The target was a bacterial nucleoside deaminase.

Target sequence: MNYENYVDLAIESAIKSAVNGNLPYGCILLSPEGQVIETGENSILTKPDLIGHAEINLIQALKNKYSSDYLKQCTIVTSDEPCSMCSSAIYWAGFNRLIYGLSKQRFYREFGRDNPDWDFEISAKDILSKGGRDTEVIGPFLEDKILEMHKAYKAGKLK

Starting binder sequence: MTKKEKLAAVKAGKDATDAILDEEAQEIIALMKANGGDDESQELIYQNNKAYLRSDMAFRRKAVEIRQS

A model of the two together, with the target as the first chain:
């Protein structure tokens, strides 16, 4: 499996979120065969929705579509390392694997920690490692490309 | 055409494209199962996924343009 290629697909979902007027965060869910079977976009601004992260929206869209046994064979791919809320939701959704693009650490290095009220520092791997089921966590990938996406968004160029 | 009619046409085009891409994906998946999931089949499903997401974006941009006109 080419992980960078799948992170590149999650970036497409992030750009789609920005085109719709939301924050540039996106994710996809892959079947065991590697087909995209669900996408997630940010909805914080347009609904609005305080917890409308791409990962949350993807998971909620699954509802009763798939058995838990099937979901245990699926991979979620995110443009950005999931926050603590989304990492926990990923665990309860039961996915086999998380692949992520831009790490929180690299995001902070690029954009600073000027707003410590939003600094909720725990890694996706740390949260997912606390569960009794193994979740494979793979990342980062394509960090420079995703940083450029965020810079373009802040400049108003992703609409 | 009204904005409503234009948006309905965009949705119909998206639905037709999605159906074609999903049919192709199912054919690729059937080949993967017959061939044990070789590298060629994995590349084909990736390209199908890419076409799906890029097509979906194109329809999204068209819908946004119609809403803002």
């Amino acid at each position: 499996m080419n992980y960078e290629n799948y992170v590149d697909l999650a970036i497409e979902s992030a750009i789609k979120s920005a085109v719709n007027g939301n924050l540039p965060y996106g994710c996809i869910l892959l079947s065991p065969e590697g087909q995209v079977i669900e996408t997630g976009e940010n909805s914080i601004l347009t609904k609005p929705d305080l917890i409308g992260h791409a990962e949350i929206n993807l998971i909620q869209a699954l509802k009763n579509k798939y058995s838990s046994d099937y979901l245990k064979q699926c991979t979620i791919v995110t443009s950005d390392e999931p926050c603590s809320m989304c990492s926990s939701a990923i665990y309860w959704a039961g996915f086999n694997r998380l692949i992520y693009g831009l790490s929180k650490q690299r995001f902070y290095r690029e954009f600073g920690r000027d707003n410590p009220d939003w600094d909720f520092e725990i890694s996706a791997k740390d949260i997912l490692s606390k569960g009794g089921r193994d979740t494979e966590v793979i990342g980062p990938f394509l960090e420079d490309k995703i940083l450029e996406m965020h810079k373009a968004y802040k400049a108003g160029k992703l609409k | 055409m009204t904005k409503k009619e234009k948006l309905a046409a965009v949705k119909a085009g998206k639905d037709a494209t999605d159906a074609i891409l999903d049919e192709e994906a199912q054919e690729i998946i059937a080949l993967m199962k017959a061939n044990g999931g070789d590298d060629e089949s994995q590349e084909l499903i990736y390209q199908n996924n890419k076409a799906y997401l890029r097509s979906d974006m194109a329809f999204r941009r068209k819908a946004v343009e119609i809403r803002q006109s």

Every gain, loss and tie described here, like every structure, was estimated by computation rather than measured.

The first round made the change p.Arg61Pro in the binder's second helix, where the arginine only grazed the target's Ile15 and Val19. By prediction, p.Arg61Pro left the binder holding the target far less tightly. No reliable bound arrangement emerged. Proline lacks a backbone amide hydrogen and may have distorted the helix, although the arginine itself could also have mattered. The starting design remained the template, the best design so far and the one on which the next change was made.

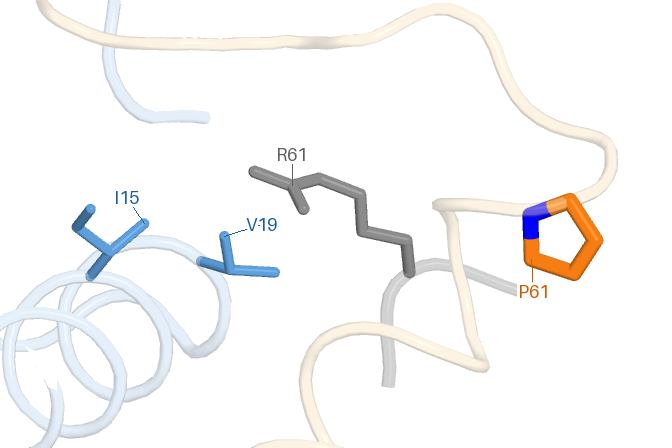
The change p.Arg61Pro is laid onto the template's pose near target Ile15 and Val19, with the old side chain gray, the new one orange and target residues blue. The close-ups each come from a single predicted structure, whose polar contacts are dashed; the text counts only contacts that most of the models share.

Next came p.Asn49Trp, also in the second helix. The asparagine hydrogen-bonded to the backbone of target Gly34 and Val36 and rested against Gln35 and Val36 in the same loop. The binder bearing p.Asn49Trp was predicted to underperform the template by a wide margin. It could not be placed with confidence, plausibly because a bulky indole could not reproduce the bonds of a small amide held close to the target's backbone.

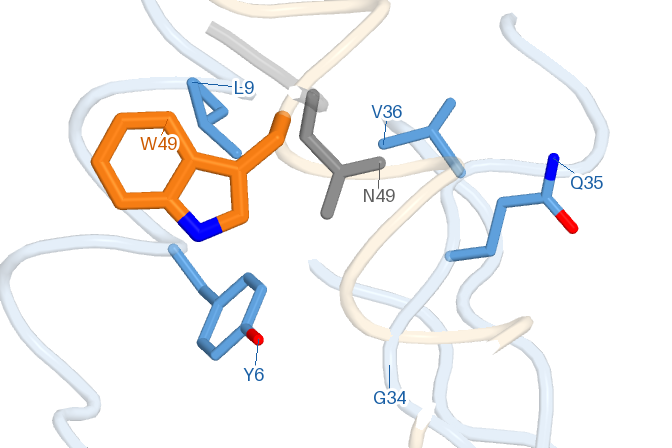
The change p.Asn49Trp is overlaid on the template's pose among target Tyr6, Leu9, Gly34, Gln35 and Val36.

The change p.Asn49Val replaced the same loop-binding asparagine with a small, branched hydrocarbon. Once it was made, the binder was expected to grip the target far more loosely than the template did. Again there was no dependable pose. Valine is close to asparagine in size but has no side-chain donor or acceptor, which suggested that polar chemistry mattered here as well as fit.

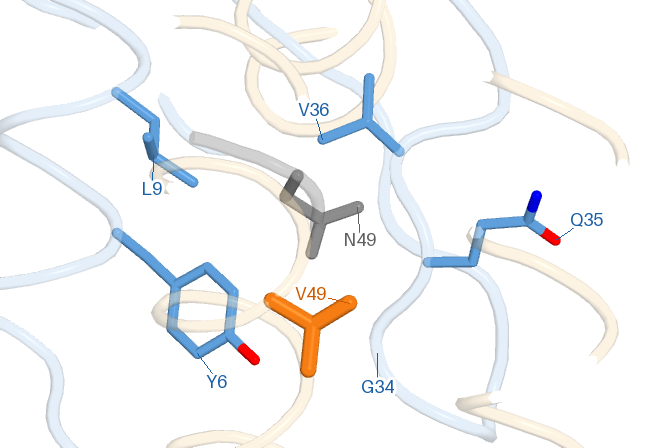
The change p.Asn49Val is set on the template's pose with target Tyr6, Leu9, Gly34, Gln35 and Val36.

The fourth round paired p.Ile29Leu in the first helix with p.Val64Gln in the second. The isoleucine lay against target Glu33 and Gln35, while the valine just brushed target Val19. The computed verdict on this variant was that it bound worse. Binder Gln64 gained a hydrogen bond to the backbone of target Val19, but binder Leu29 touched only target Glu33, and binder Asp22 and Ala25 also lost target Gln35. Binder Asp56 came near the like charge of target Glu41. The loosening around Gln35 may have outweighed the new bond, though neither change was tested alone.

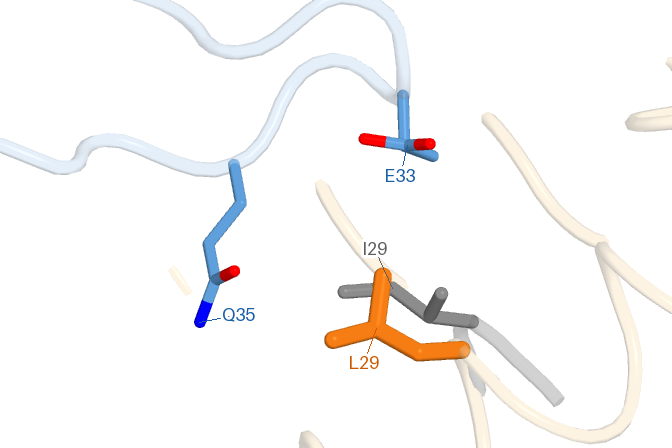
The change p.Ile29Leu is shown with target Glu33 and Gln35.

Another pair, p.Asp56Leu and p.Arg60Met, removed charges from the second helix. The aspartate formed a salt bridge with target Lys16. The arginine sat near that lysine's positive charge, bonded to its backbone, touched target Val19 and Asn20, and made a salt bridge with target Glu41. Together the changes probably left the binder attached far less tightly, as modelled. No convincing complex formed. Hydrophobic side chains may have suited this charged patch poorly, but their separate effects were unknown.

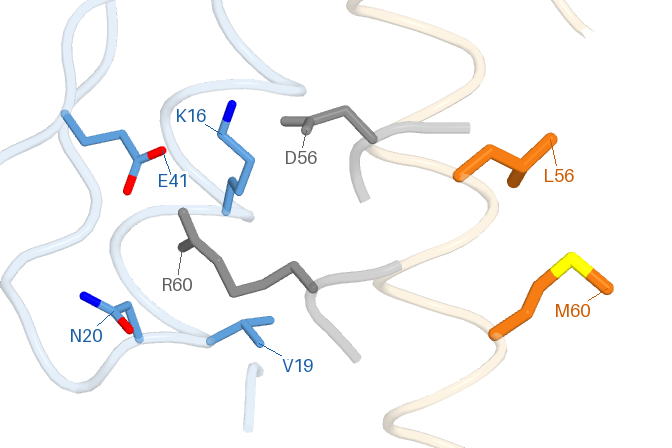
The changes p.Arg60Met and p.Asp56Leu are laid onto the template's pose beside target Lys16, Val19, Asn20 and Glu41.

The sixth round combined p.Ile45Leu and p.Met57Ile, both in the second helix. Binder Ile45 leaned on target Gln35, and binder Met57 on target Ile15 and Lys16. The binder bearing both changes outperformed the template in the prediction and became the new template. Its Leu45 met target Gly34, and its Ile57 kept the methionine's partners while adding target Glu12. Elsewhere, binder Lys33 formed a salt bridge with target Glu33, binder Tyr46 hydrogen-bonded to target Asp8, and binder Asn49 reached target Leu9. The reshaped hydrophobic side chains seemed to seat the binder better, with the credit belonging to the pair.

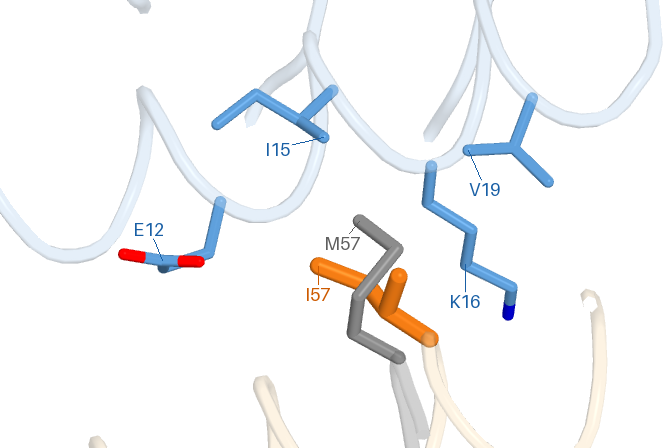
The change p.Met57Ile is shown among target Glu12, Ile15, Lys16 and Val19.

Then p.Asp56Gln put a longer, neutral side chain in place of the aspartate that touched and paired with target Lys16. With this change made, the binder's predicted grip was far looser than the template's. Its position on the target was unresolved. One reading was that the aspartate had eased the crowding of positive charge between target Lys16 and binder Arg60; another was that glutamine was too long for the site.

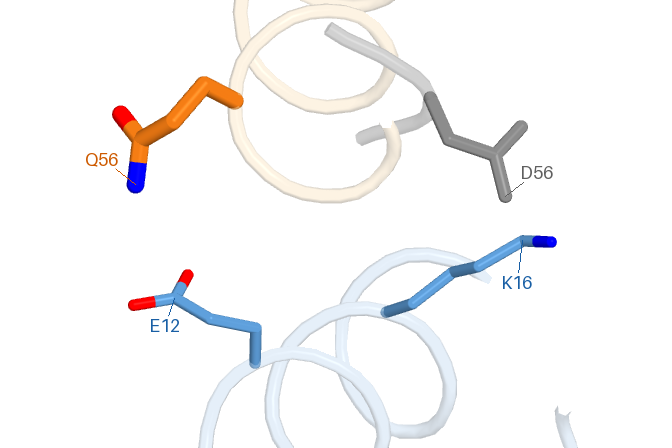
The change p.Asp56Gln is overlaid on the template's pose near target Glu12 and Lys16.

The eighth round tried p.Arg61Phe. In this template the arginine lay against target Val19 and hydrogen-bonded to the backbone of target Lys159. For the p.Arg61Phe variant, the prediction was much worse binding. No trustworthy pose was found. Phenylalanine fits a helix far better than proline does, so the two results together hinted that arginine's long, polar side chain was itself useful.

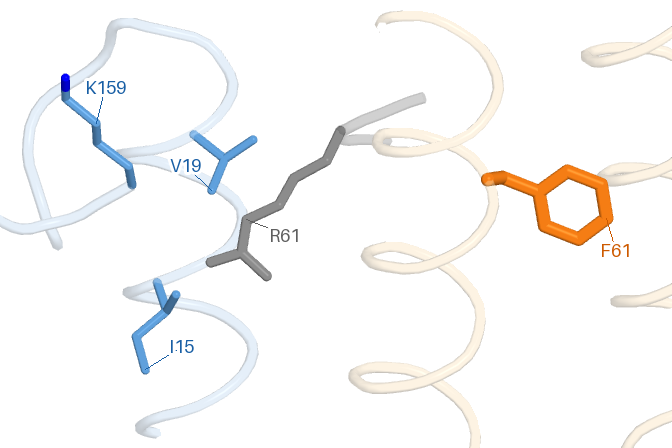
The change p.Arg61Phe is set on the template's pose with target Ile15, Val19 and Lys159.

Earlier along the second helix, p.Tyr46His altered a tyrosine that covered target Asn5 and Leu9 and hydrogen-bonded to target Asp8. In the computed comparison, p.Tyr46His left the binder holding on far less tightly. The variant had no well-defined placement. Histidine's shorter, more polar ring probably could not both cover the leucine and reach the aspartate.

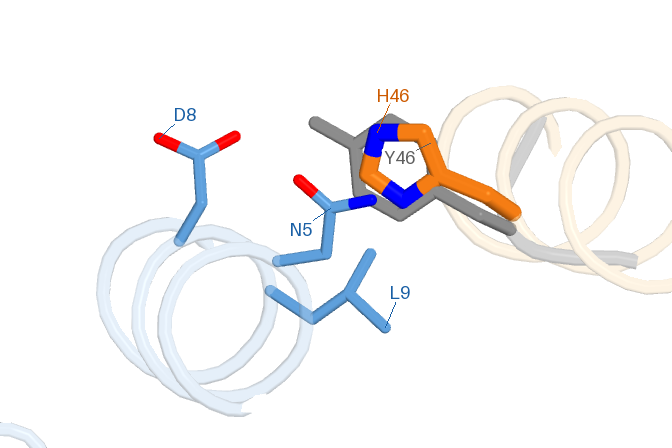
The change p.Tyr46His is laid onto the template's pose beside target Asn5, Asp8 and Leu9.

The tenth round reversed a charge with p.Arg60Asp. The arginine paired with target Glu41 and touched target Val19 and Asn20, while lying against the positively charged target Lys16. The binder bearing p.Arg60Asp was predicted to outperform the template, and the change was carried forward. Binder Asp60 made a salt bridge with target Lys16 and a hydrogen bond to target Asn20, nestling against both. Turning repulsion from the lysine into attraction apparently outweighed the cost of placing a negative charge near target Glu41.

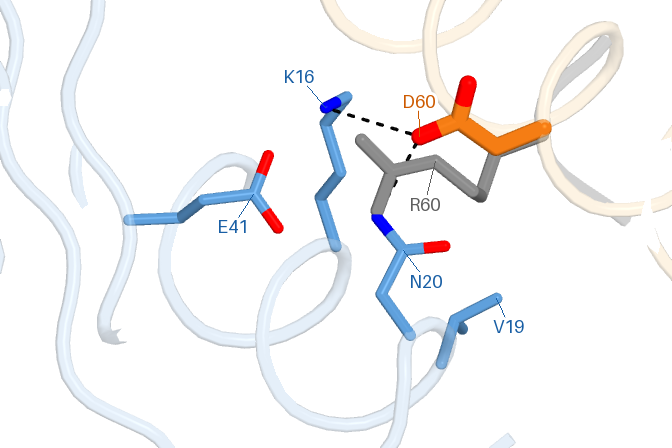
The change p.Arg60Asp is shown with target Lys16, Val19, Asn20 and Glu41.

The change p.Asn49His revisited the asparagine, which now touched target Leu9, Gln35 and Val36 and still bonded to the backbone of target Gly34 and Val36. Once it was made, the binder was expected to grip more loosely than the template. Histidine kept the packing and the bond to Val36 but lost the bond to Gly34. Binder Asp22, Ala25 and Gln26 let go of target Gln35, and binder Lys50 approached the like charge of target Lys145. Partial mimicry of asparagine might explain why the loss was milder than with tryptophan or valine.

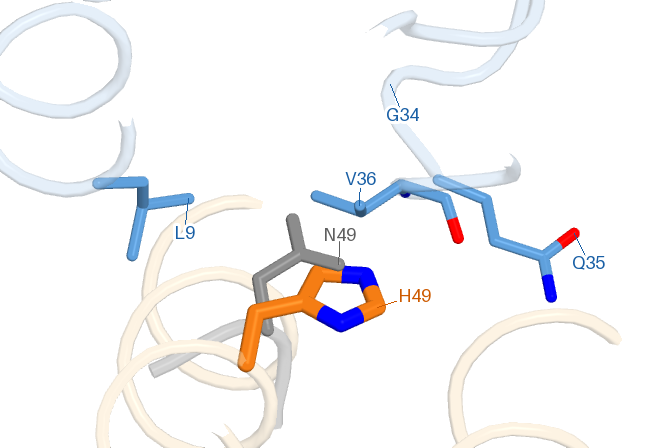
The change p.Asn49His is shown among target Leu9, Gly34, Gln35 and Val36.

The twelfth round, p.Asn49Tyr, placed a larger ring where the asparagine met the target's loop and Leu9. The modelled result for this variant was far worse binding. No credible bound arrangement remained. Tyrosine can form hydrogen bonds, but its hydroxyl probably lay too far out to stand in for the compact amide.

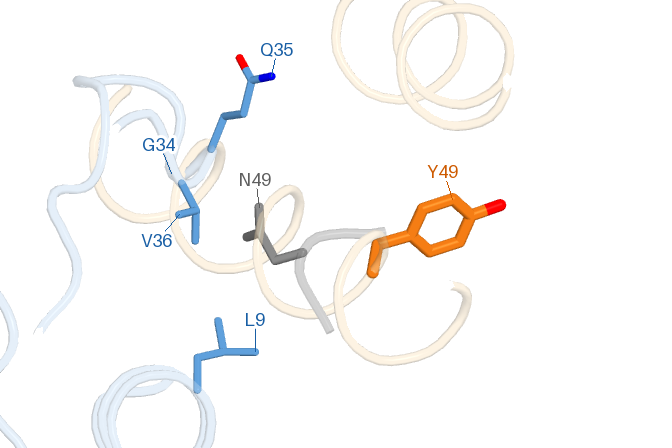
The change p.Asn49Tyr is overlaid on the template's pose with target Leu9, Gly34, Gln35 and Val36.

Next, p.Asp56Ser shortened and neutralized the aspartate that still formed a salt bridge with target Lys16. By prediction, p.Asp56Ser left the binder holding the target more tightly, and this variant became the template. Serine stayed against the lysine without the salt bridge, and binder Leu53 lost contact with target Val36, so the contacts alone did not explain the gain. With binder Asp60 now pairing with the lysine, a second acid one helical turn away may have been redundant or repulsive. Glutamine had been tried beside binder Arg60, so that round differed in both side-chain size and surroundings.

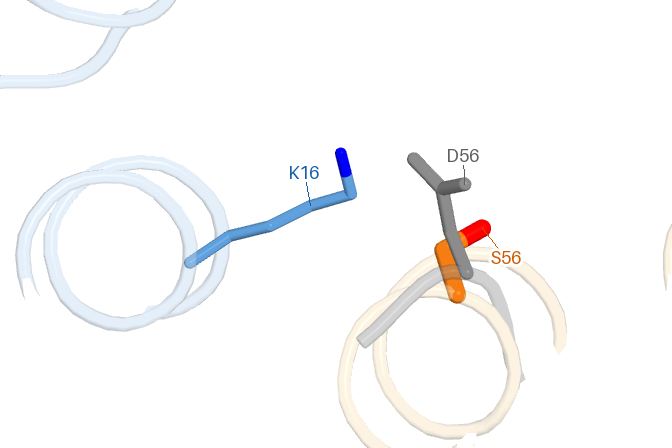
The change p.Asp56Ser is shown beside target Lys16.

In the first helix, p.Met32Asn replaced a methionine that only skimmed target Glu33. The binder bearing p.Met32Asn underperformed the template in the prediction. The asparagine made no lasting contact with the target. So little contact was lost that the cause may have lain within the binder, since asparagine favors helices less than methionine does.

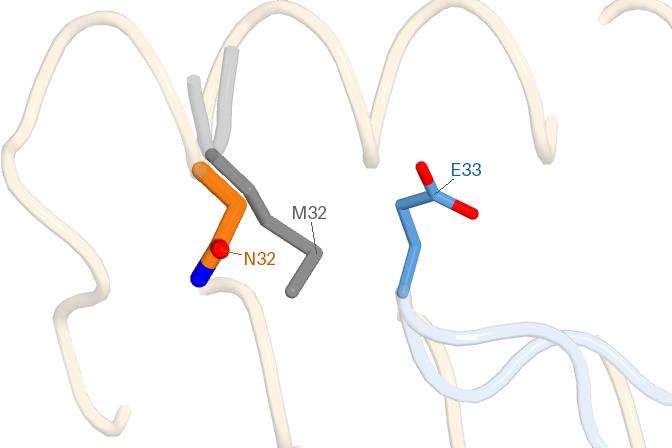
The change p.Met32Asn is shown near target Glu33.

The fifteenth round joined p.Asp60Leu with p.Arg61Phe. The aspartate engaged target Lys16 and Asn20, and the arginine met target Val19 and the backbone of target Lys159. Once both changes were made, the computed grip was far looser than the template's. The binder could not be positioned reliably. Leucine could not supply the aspartate's polar bonds, but p.Arg61Phe had already been very costly alone, so leucine's share could not be judged.

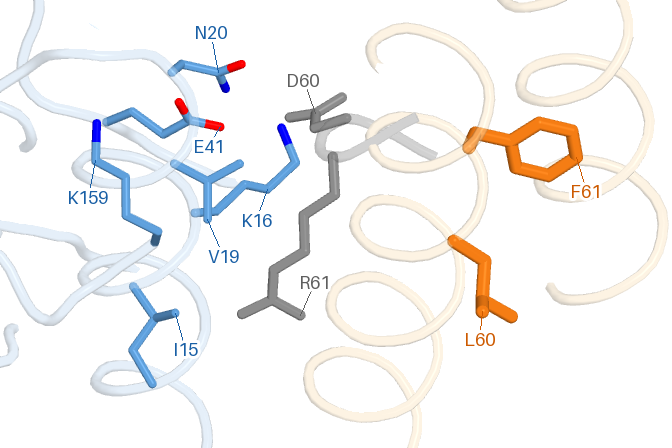
The changes p.Asp60Leu and p.Arg61Phe are laid onto the template's pose among target Ile15, Lys16, Val19, Asn20, Glu41 and Lys159.

The change p.Asn49His was then made on the template carrying Ser56, where the asparagine had the same backbone bonds and packing as before. The predicted verdict on this variant was weaker binding. Histidine bonded to the backbone of target Val36 but not Gly34, and this time also lost contact with target Gln35. Binder Asp22, Ala25 and Gln26 again released that glutamine, and binder Lys50 again neared target Lys145. The repetition suggested that binder Asn49 helped keep the target's loop aligned with both helices.

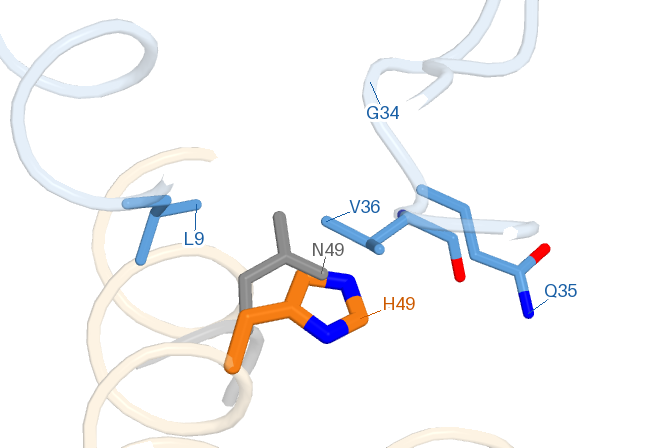
The change p.Asn49His is drawn with target Leu9, Gly34, Gln35 and Val36.

The seventeenth round, p.Ser56Ala, removed the hydroxyl from the serine resting on target Lys16. As modelled, p.Ser56Ala left the binder holding the target about as tightly, and the template stayed as it was. Alanine touched the same lysine, implying that the hydroxyl added little and that a small, neutral side chain sufficed.

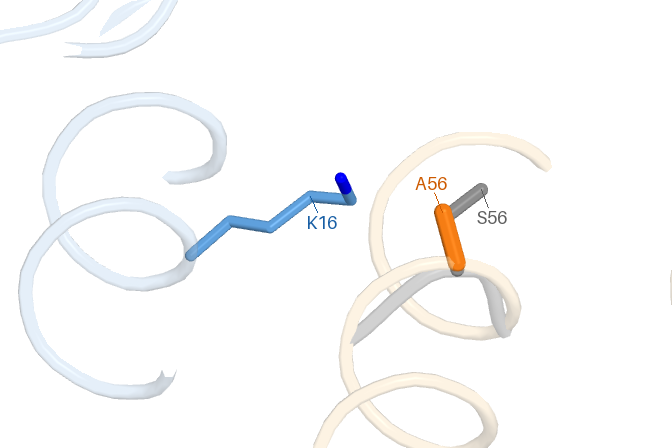
The change p.Ser56Ala is shown beside target Lys16.

The best design overall carried p.Ile45Leu, p.Asp56Ser, p.Met57Ile and p.Arg60Asp. It was predicted to bind far better than the starting design, with a confidently modelled interface.

Final binder sequence: MTKKEKLAAVKAGKDATDAILDEEAQEIIALMKANGGDDESQELLYQNNKAYLRSSIAFDRKAVEIRQS

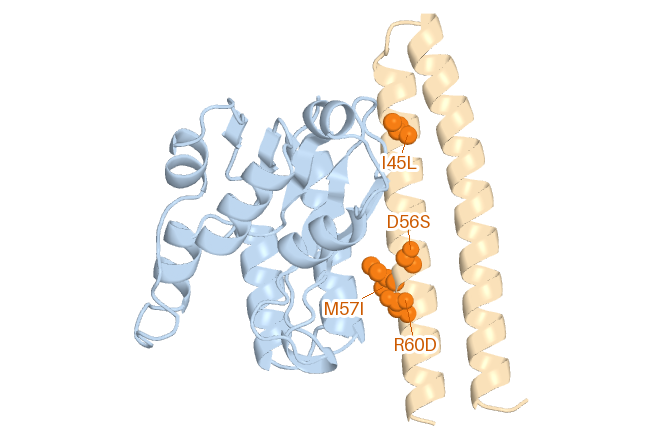
The whole final complex is shown with the target pale blue, the binder pale orange and the side chains that differ from the start as orange spheres.

The predictions favored a binder that held the target's loop from Glu33 to Val36 together with the helical surface from Asn5 to Asn20. At the loop, they favored asparagine at binder position 49, whose small amide bonded to the target's backbone; every replacement tried fared worse. Binder Asp22, Ala25, Gln26 and Ile29 surrounded target Gln35, and binder Lys33 paired with target Glu33. Along the target's helix, the preferred binder residues were Tyr46, with its ring and hydroxyl, and Arg61, with its long polar reach. Binder Lys50 and Arg54 formed salt bridges with target Asp8 and Glu12, and binder Leu53 supplied packing, though these were never varied. The aliphatic binder residues Leu45 and Ile57 were favored as a pair.

Facing target Lys16, the predictions preferred an acid at binder position 60 with a small, neutral residue at 56. They argued against rings or valine at binder position 49, histidine at 46, proline or phenylalanine at 61, asparagine at 32, and glutamine at 56 beside Arg60. They also disfavored making binder positions 56 and 60 hydrophobic together, and changes that drew the first helix away from target Gln35.